# Fitting a helical minibinder to a DUF5615 protein

How can a binder cover a greasy patch of protein surface while accommodating the charges around it? This site on a DUF5615 domain-containing protein from the Bacteroidota/Chlorobiota group sets aromatic and aliphatic side chains beside basic and acidic ones. Burying the nonpolar groups can be favorable, but any polar group that loses its water needs a new partner.

A minibinder of 92 residues meets the site with its second and third helices. All structures and binding effects described here are predicted by computation, and none is measured.

Target sequence: MRVLLDHNIPHELRRLFPKDHDVYTAQFLGWEDYEDGELLNAAMDNNFAVLVTMDTSLPYQRNIDSFSLGVVVLDVHPATPDVLTSRMDRLVEACSRAASAREVVTLN

Starting binder sequence: MSKQAKRFEKGVEETEKMLAELEEIGGKDKKKAKKLQKKIRKFLMDMNSKLAAALKAIDDEDEEAELEELLELNYDGFDEFLAINKKIKAAN

Predicted starting complex, target first:
Amino acid sequence: MRVLLDHNIPHELRRLFPKDHDVYTAQFLGWEDYEDGELLNAAMDNNFAVLVTMDTSLPYQRNIDSFSLGVVVLDVHPATPDVLTSRMDRLVEACSRAASAREVVTLN
Amino acid sequence: MSKQAKRFEKGVEETEKMLAELEEIGGKDKKKAKKLQKKIRKFLMDMNSKLAAALKAIDDEDEEAELEELLELNYDGFDEFLAINKKIKAAN
């Protein structure tokens, strides 16, 4: 599964995904300054199965249903590496569900 | 070391060479730096995907440990790439 992490997600989480997950950050790809529609288009064009984001407004973008990828929204506070690390099993499960159904899954 | 692991080790060495070249260029030649950034990004992604696939298929404990170490080195390449790119961006 190819996973895109939005630019404000700690890049340390990359190493915590299962080894059969192909995980990249927006910053690594040079997409950190993309607007939401541009980010979704880039993710689809590059065969990402799921986008992980903290932007709770992103799922309500115009034409969201036209994108063939899942979205996981992290609604976690604080969004520190330690807190996100403690939720990794749930995050991986949310990614799998969002990718399979091509839907939005919120993780809190 | 297995033949597969030796190929990945050479890939890690190639990444280190390209990253050193990118750091040397820095902000001195923006066009050359951008071209090399594109090359390094593709190479790191290809390495990551191939290492992940190899680890999924492997059932030899010693070879698995070798490949896991190489995967961690490739992750270190990602981190160095980001750090160098941050320095280049700040120089502009």

Each variant makes one substitution in the best design so far, initially the starting binder, and is compared with that design.

## The aromatic patch around the target's Phe28

What does M45D, in the binder's second helix, do?

Result: Predicted binding is far weaker. Met45 lies against the target's Tyr24, Phe28 and Leu29, and its backbone hydrogen-bonds to Tyr24. The aspartate variant cannot be placed reliably on the target. A short, charged side chain probably pays heavily for leaving water while covering little of this nonpolar surface.

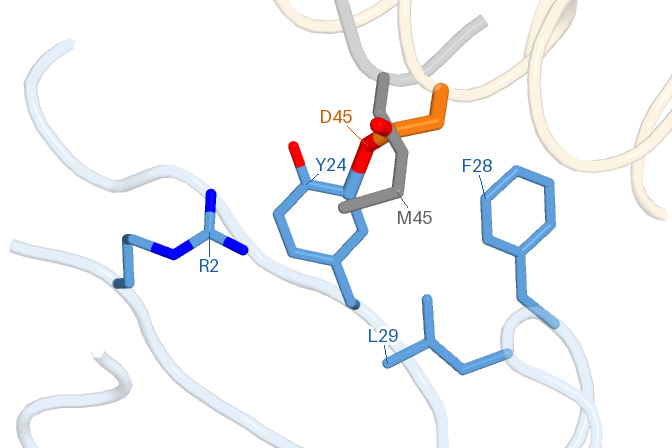
M45D is shown with the old side chain in gray, the new one in orange and the target's Arg2, Tyr24, Phe28 and Leu29 in blue. Here and below, any dashes link polar atoms that lie close in one sampled model; the text goes by what most predictions agree on, which may be fewer bonds.

How does R41L, one helical turn earlier, fare?

Result: The variant comes out far behind in the prediction. Arg41 rests against the target's Phe28 and Leu29 and hydrogen-bonds to the Phe28 backbone, whereas leucine keeps only the Leu29 contact. The disturbance spreads, as the binder's Leu44 and Met45 lose touch with Phe28 and its Ser49 loses a hydrogen bond to the target's Tyr24.

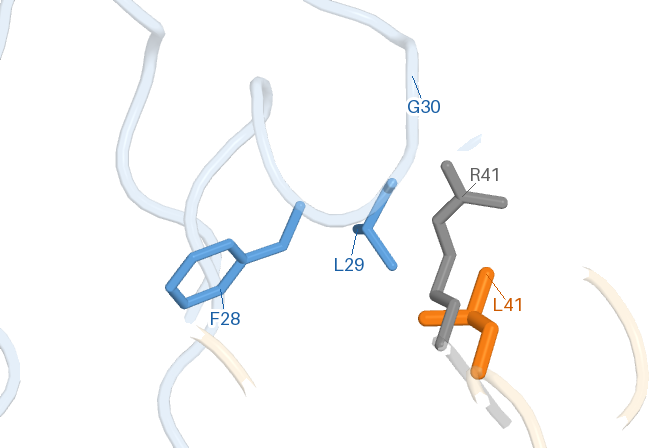
R41L is shown beside the target's Phe28, Leu29 and Gly30.

What about the unbranched side chain introduced by R41M?

Result: This is a poorer predicted binder. Methionine touches the target's Leu29 but gives up both the packing and the hydrogen bond at Phe28. The neighboring contacts survive, perhaps because a flexible chain mimics arginine's stem better than leucine does.

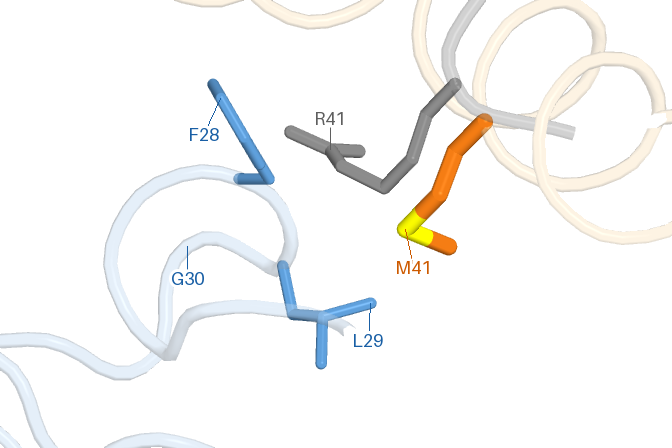
R41M appears with the target's Phe28, Leu29 and Gly30.

In the binder's third helix, what follows from L82F?

Result: The modelled interaction gets much weaker. Leu82 fits against the target's Gln27 and Phe28, while phenylalanine meets only Gln27. The binder's Ser49 also loses its hydrogen bond to the target's Tyr24. The rigid ring may be too bulky to settle where leucine sits.

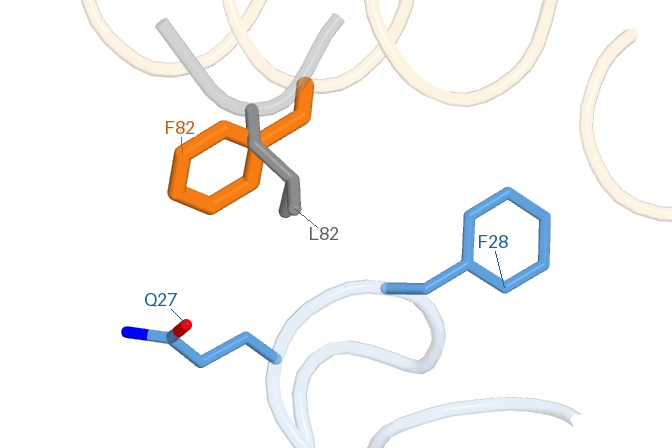
L82F is drawn next to the target's Gln27 and Phe28.

What happens when R41F puts a ring on the second helix?

Result: The substitution is predicted to be very harmful. Arginine's hold on the target's Phe28 and Leu29 gives way to a complex too uncertain for its contacts to be read. Like leucine and methionine, phenylalanine has no side-chain hydrogen-bond donor, which suggests that the bond to the target's backbone matters.

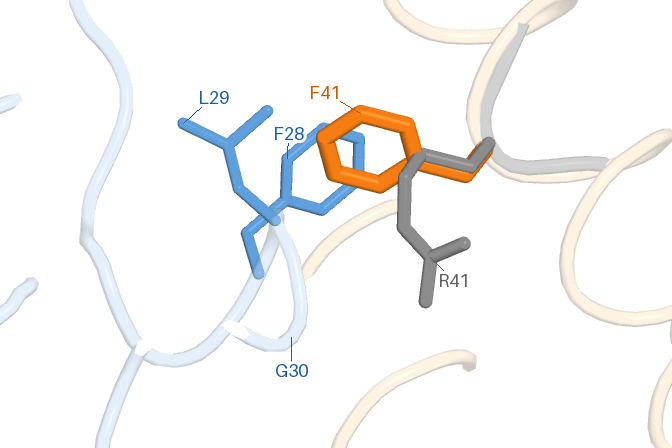
The R41F variant is laid onto the earlier design's pose, near the target's Phe28, Leu29 and Gly30.

How does L82Y compare with the best design so far?

Result: It comes out behind in the prediction. Tyrosine retains leucine's contact with the target's Gln27 and loses the one with Phe28. Both aromatic replacements share this defect, so shape seems to count for more than added surface at this position.

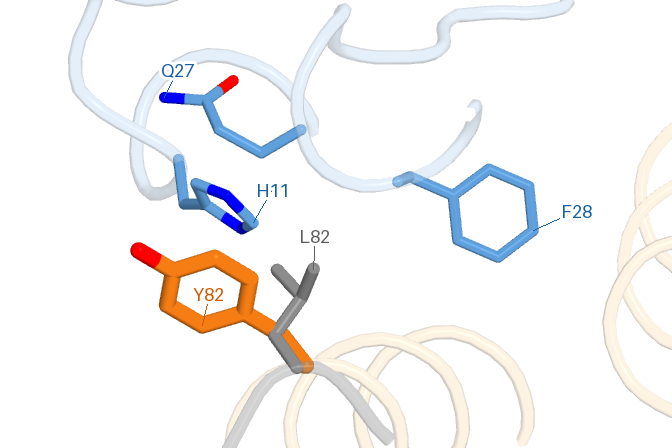
L82Y is shown with the target's His11, Gln27 and Phe28.

## The strand and the margins of the patch

What is the effect of N48Y in the second helix?

Result: Predicted binding is weaker. Asn48 hydrogen-bonds to Asp22 and Tyr24 on a target strand. Tyrosine leans against both and bonds to the backbone of the target's His21, but the binder's Ser49 loses its bonds to Asp22 and Tyr24, and the Met45 backbone loses its bond to Tyr24. The ring appears to disrupt a polar network worth more than the new bond.

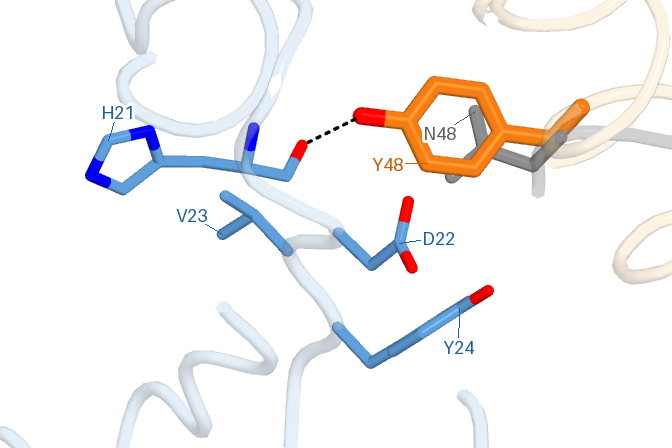
N48Y appears alongside the target's His21, Asp22, Val23 and Tyr24.

What comes of removing a charge from the third helix with D76T?

Result: The change is predicted to be harmless, though without benefit, and is not kept. Asp76 forms a salt bridge with the target's Arg15, which threonine only grazes, and the binder's Leu55 gains contact with the target's Lys19. The bridge may be dispensable because the binder's Glu72 and Asp79 also pair with Arg15.

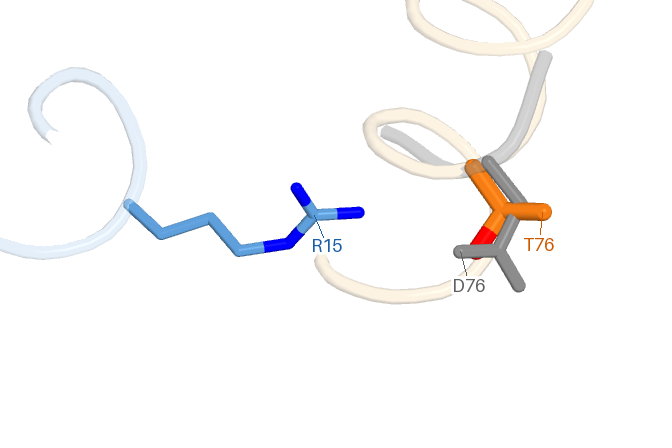
D76T is drawn with the target's Arg15.

Farther along that helix, how does F81W perform?

Result: It is a far poorer predicted binder. Phe81 sits against the target's Phe28, whereas the tryptophan variant yields no trustworthy arrangement of the two proteins. The larger ring may not fit, although there are no dependable contacts to confirm this.

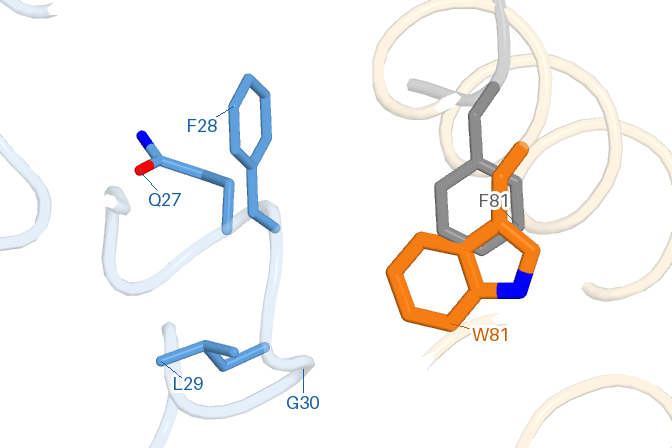
F81W is shown near the target's Gln27, Phe28, Leu29 and Gly30.

## The basic edge around the target's Arg15 and Lys19

What does A52K, in the second helix, change?

Result: The modelled interaction gets stronger, and A52K is carried forward. Alanine only brushes the target's Lys19, while lysine lies along it and hydrogen-bonds to the backbone of the target's His21. The binder's Leu55 also meets Lys19. These gains apparently outweigh the hydrogen bonds lost from the binder's Asn48 and Ser49 to the target's Asp22 and Tyr24, respectively.

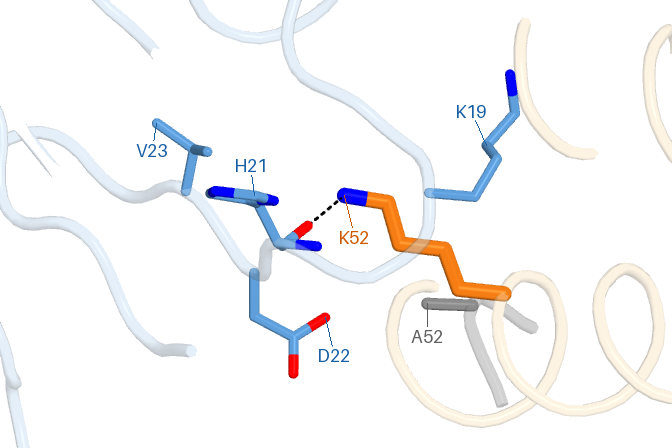
A52K appears with the target's Lys19, His21, Asp22 and Val23.

With Lys52 in the binder, how does Y75I in the third helix fare?

Result: The variant falls far behind in the prediction. Tyrosine and isoleucine both touch the target's Arg15, so the contacts do not explain the loss. One possibility is that a flat ring supports arginine better than a short, branched side chain does.

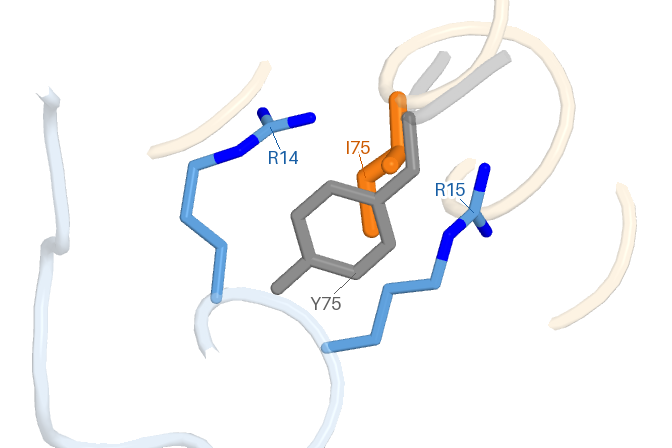
Y75I is drawn beside the target's Arg14 and Arg15.

One turn earlier, what is the outcome of L71W?

Result: Predicted binding is much weaker. Tryptophan keeps leucine's contact with the target's Lys19, and the binder's Lys52 even gains a salt bridge to the target's Asp22. Nothing in these contacts accounts for the drop, though the bulky ring might strain the fit.

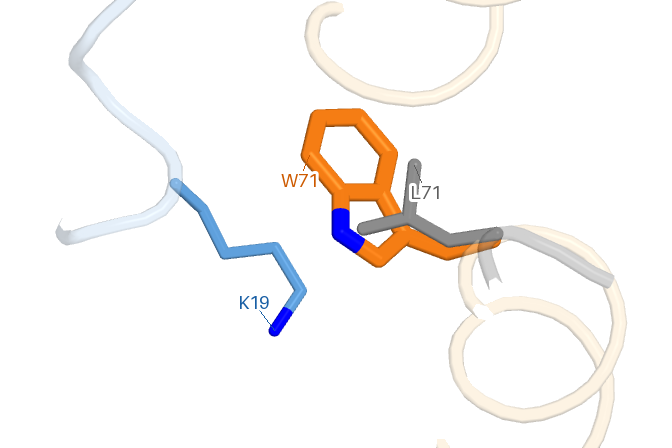
L71W is shown with the target's Lys19.

## The surface around the target's Tyr24

What happens when M45A shortens the binder's methionine to a methyl group?

Result: The substitution is predicted to be very harmful. Methionine spans the target's Tyr24, Phe28 and Leu29, but alanine reaches only Tyr24, and the binder's Asn48 loses its hydrogen bond to that tyrosine. Since alanine adds no charge, lost coverage of the patch seems costly in itself.

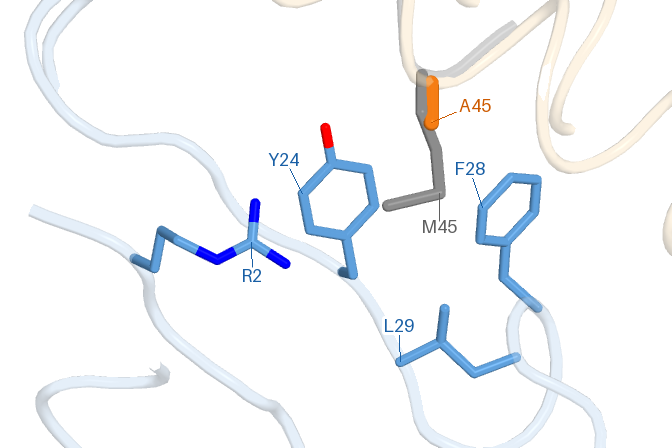
M45A appears among the target's Arg2, Tyr24, Phe28 and Leu29.

How does the third helix respond to F78M?

Result: This is a better predicted binder, and F78M joins A52K in the best design so far. Both side chains nestle against the target's Tyr24 and Phe28, so the contacts leave the gain unexplained. Flexible methionine may adapt to these rings more comfortably than another rigid ring can.

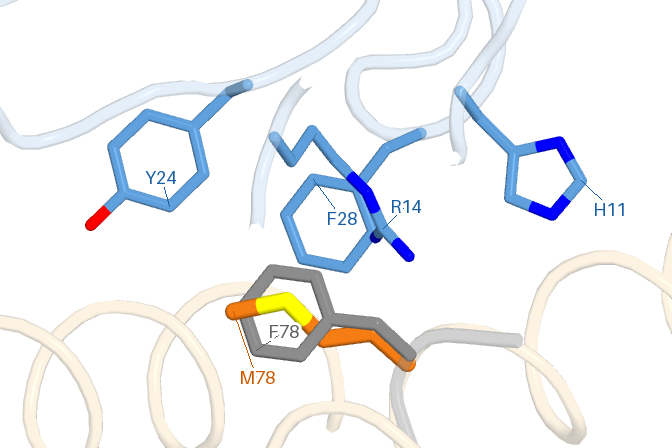
F78M is drawn with the target's His11, Arg14, Tyr24 and Phe28.

What does reversing a charge with K52E do?

Result: The modelled interaction gets weaker, so Lys52 stays. Glutamate still touches the target's Lys19 but loses the bond to the His21 backbone, although the binder's Asn48 regains its bond to the target's Asp22. An acid might seem a natural partner for Lys19, yet no salt bridge forms between them. Lysine's ability to donate a hydrogen bond probably matters more.

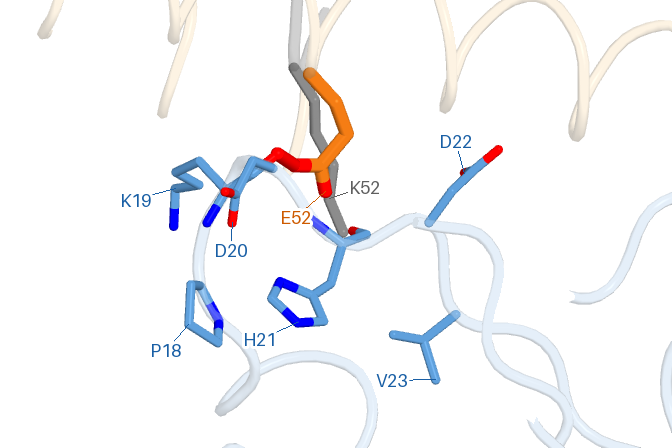
K52E is shown along the target's stretch from Pro18 to Val23.

What follows from S49R, also in the second helix?

Result: Predicted binding is about the same, and serine is retained. Ser49 hydrogen-bonds to the target's Asp22, whereas arginine brings its positive charge near the target's Arg2. The binder's Asn48 also loses its bond to the target's Tyr24. These changes look unfavorable and do not explain the neutral outcome.

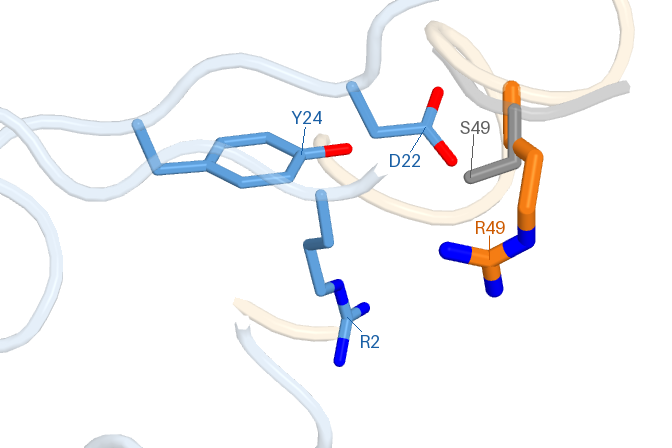
S49R appears near the target's Arg2, Asp22 and Tyr24.

## The target helix from Gln27 to Leu29

How does exchanging a ring for a charge with F81R turn out?

Result: The variant comes out behind in the prediction. Phenylalanine's packing against the target's Phe28 is replaced by a hydrogen bond to that residue's backbone, and the binder's Lys89 loses a salt bridge to the target's Asp33. Here a polar bond seems insufficient to repay the lost nonpolar contact.

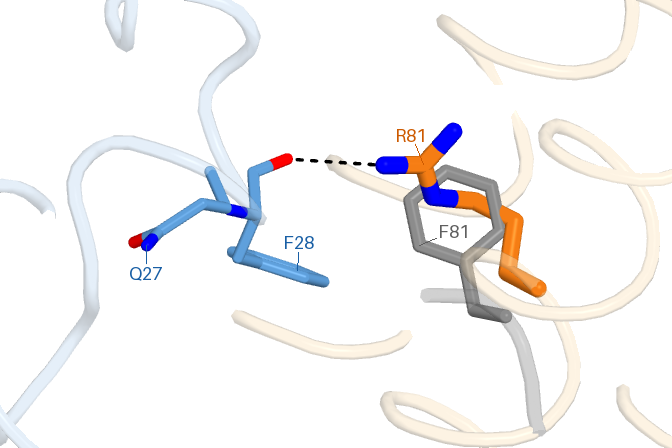
F81R is drawn beside the target's Gln27 and Phe28.

What is the effect of M45L, which keeps the position hydrophobic?

Result: Predicted binding is far weaker. Leucine retains the target's Tyr24 and Phe28 but misses Leu29, and its backbone no longer bonds to Tyr24. The binder's Asn48 and Ser49 also lose their bonds to the target's Tyr24 and Asp22, respectively. Together with aspartate and alanine, this suggests that the position needs methionine's reach as well as its nonpolar character.

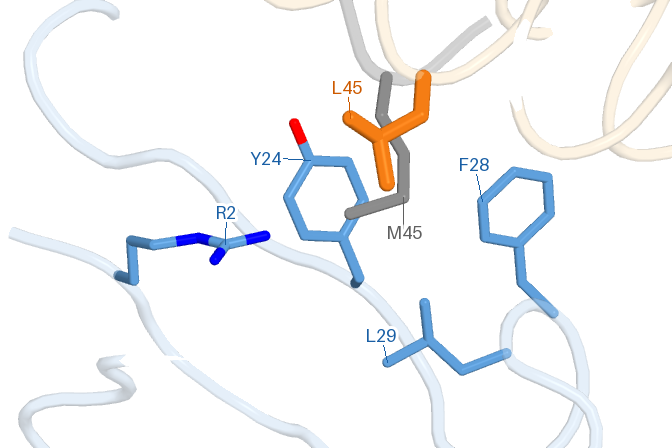
M45L is shown with the target's Arg2, Tyr24, Phe28 and Leu29.

What does the smaller side chain of L82V do?

Result: The substitution is predicted to be helpful and is kept. Valine, like leucine, contacts the target's Gln27 and Phe28, and the binder's Asn48 now rests against the target's Tyr24. Meanwhile the binder's Leu71 leaves the target's Lys19, and its Asp76 and Asp79 lose their bridges to the target's Arg15. A compact residue may let the helices seat better, consistent with the setbacks from phenylalanine and tyrosine.

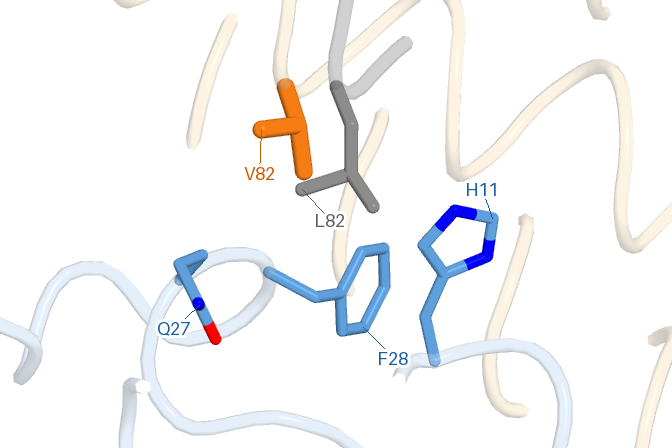
L82V appears with the target's His11, Gln27 and Phe28.

## The whole interface

The best design overall combines A52K, F78M and L82V. It is a far better predicted binder than the starting design, and its interface is modelled with confidence.

Final binder sequence: MSKQAKRFEKGVEETEKMLAELEEIGGKDKKKAKKLQKKIRKFLMDMNSKLKAALKAIDDEDEEAELEELLELNYDGMDEFVAINKKIKAAN

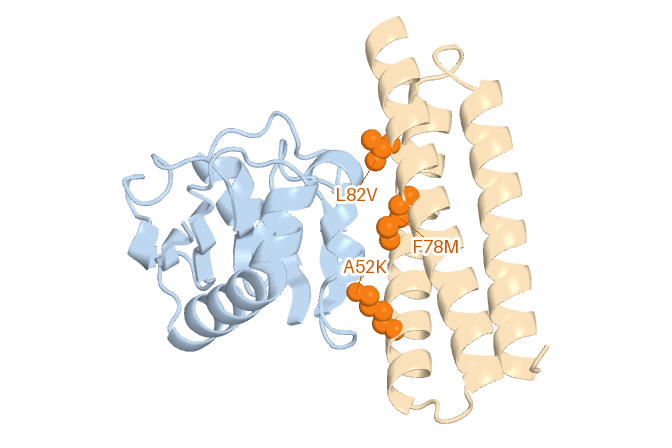
The final complex shows the target in pale blue and the binder in pale orange, with the side chains changed by A52K, F78M and L82V as orange spheres.

The predictions favor a closely fitted nonpolar cover over the target's Tyr24, Phe28 and Leu29. On the binder, that means long, flexible methionines at 45 and 78, phenylalanine at 81 and compact valine at 82, with Leu44 alongside. They also favor long hydrogen-bond donors at 41 and 52, where arginine and lysine lay their stems against the target and bond to its backbone.

Around this center, the binder's small, polar Asn48 bonds to the target's Tyr24, and its Tyr75 lies against the target's Arg14 and Arg15. The binder's Glu68, Glu72 and Asp79 complement the basic edge, while its Lys89 pairs with the target's Glu32 and Asp33, although no variant tests those binder positions. Positions 49 and 76 each tolerate the one substitution tried.

The predictions argue against shortening or charging the binder's Met45, making Arg41 nonpolar, turning Lys52 acidic or replacing Tyr75 with isoleucine. They also disfavor tryptophan or arginine at 81 and bulky rings at 48, 71 and 82. At this site, they reward side chains with suitable reach and shape over those that simply offer more surface.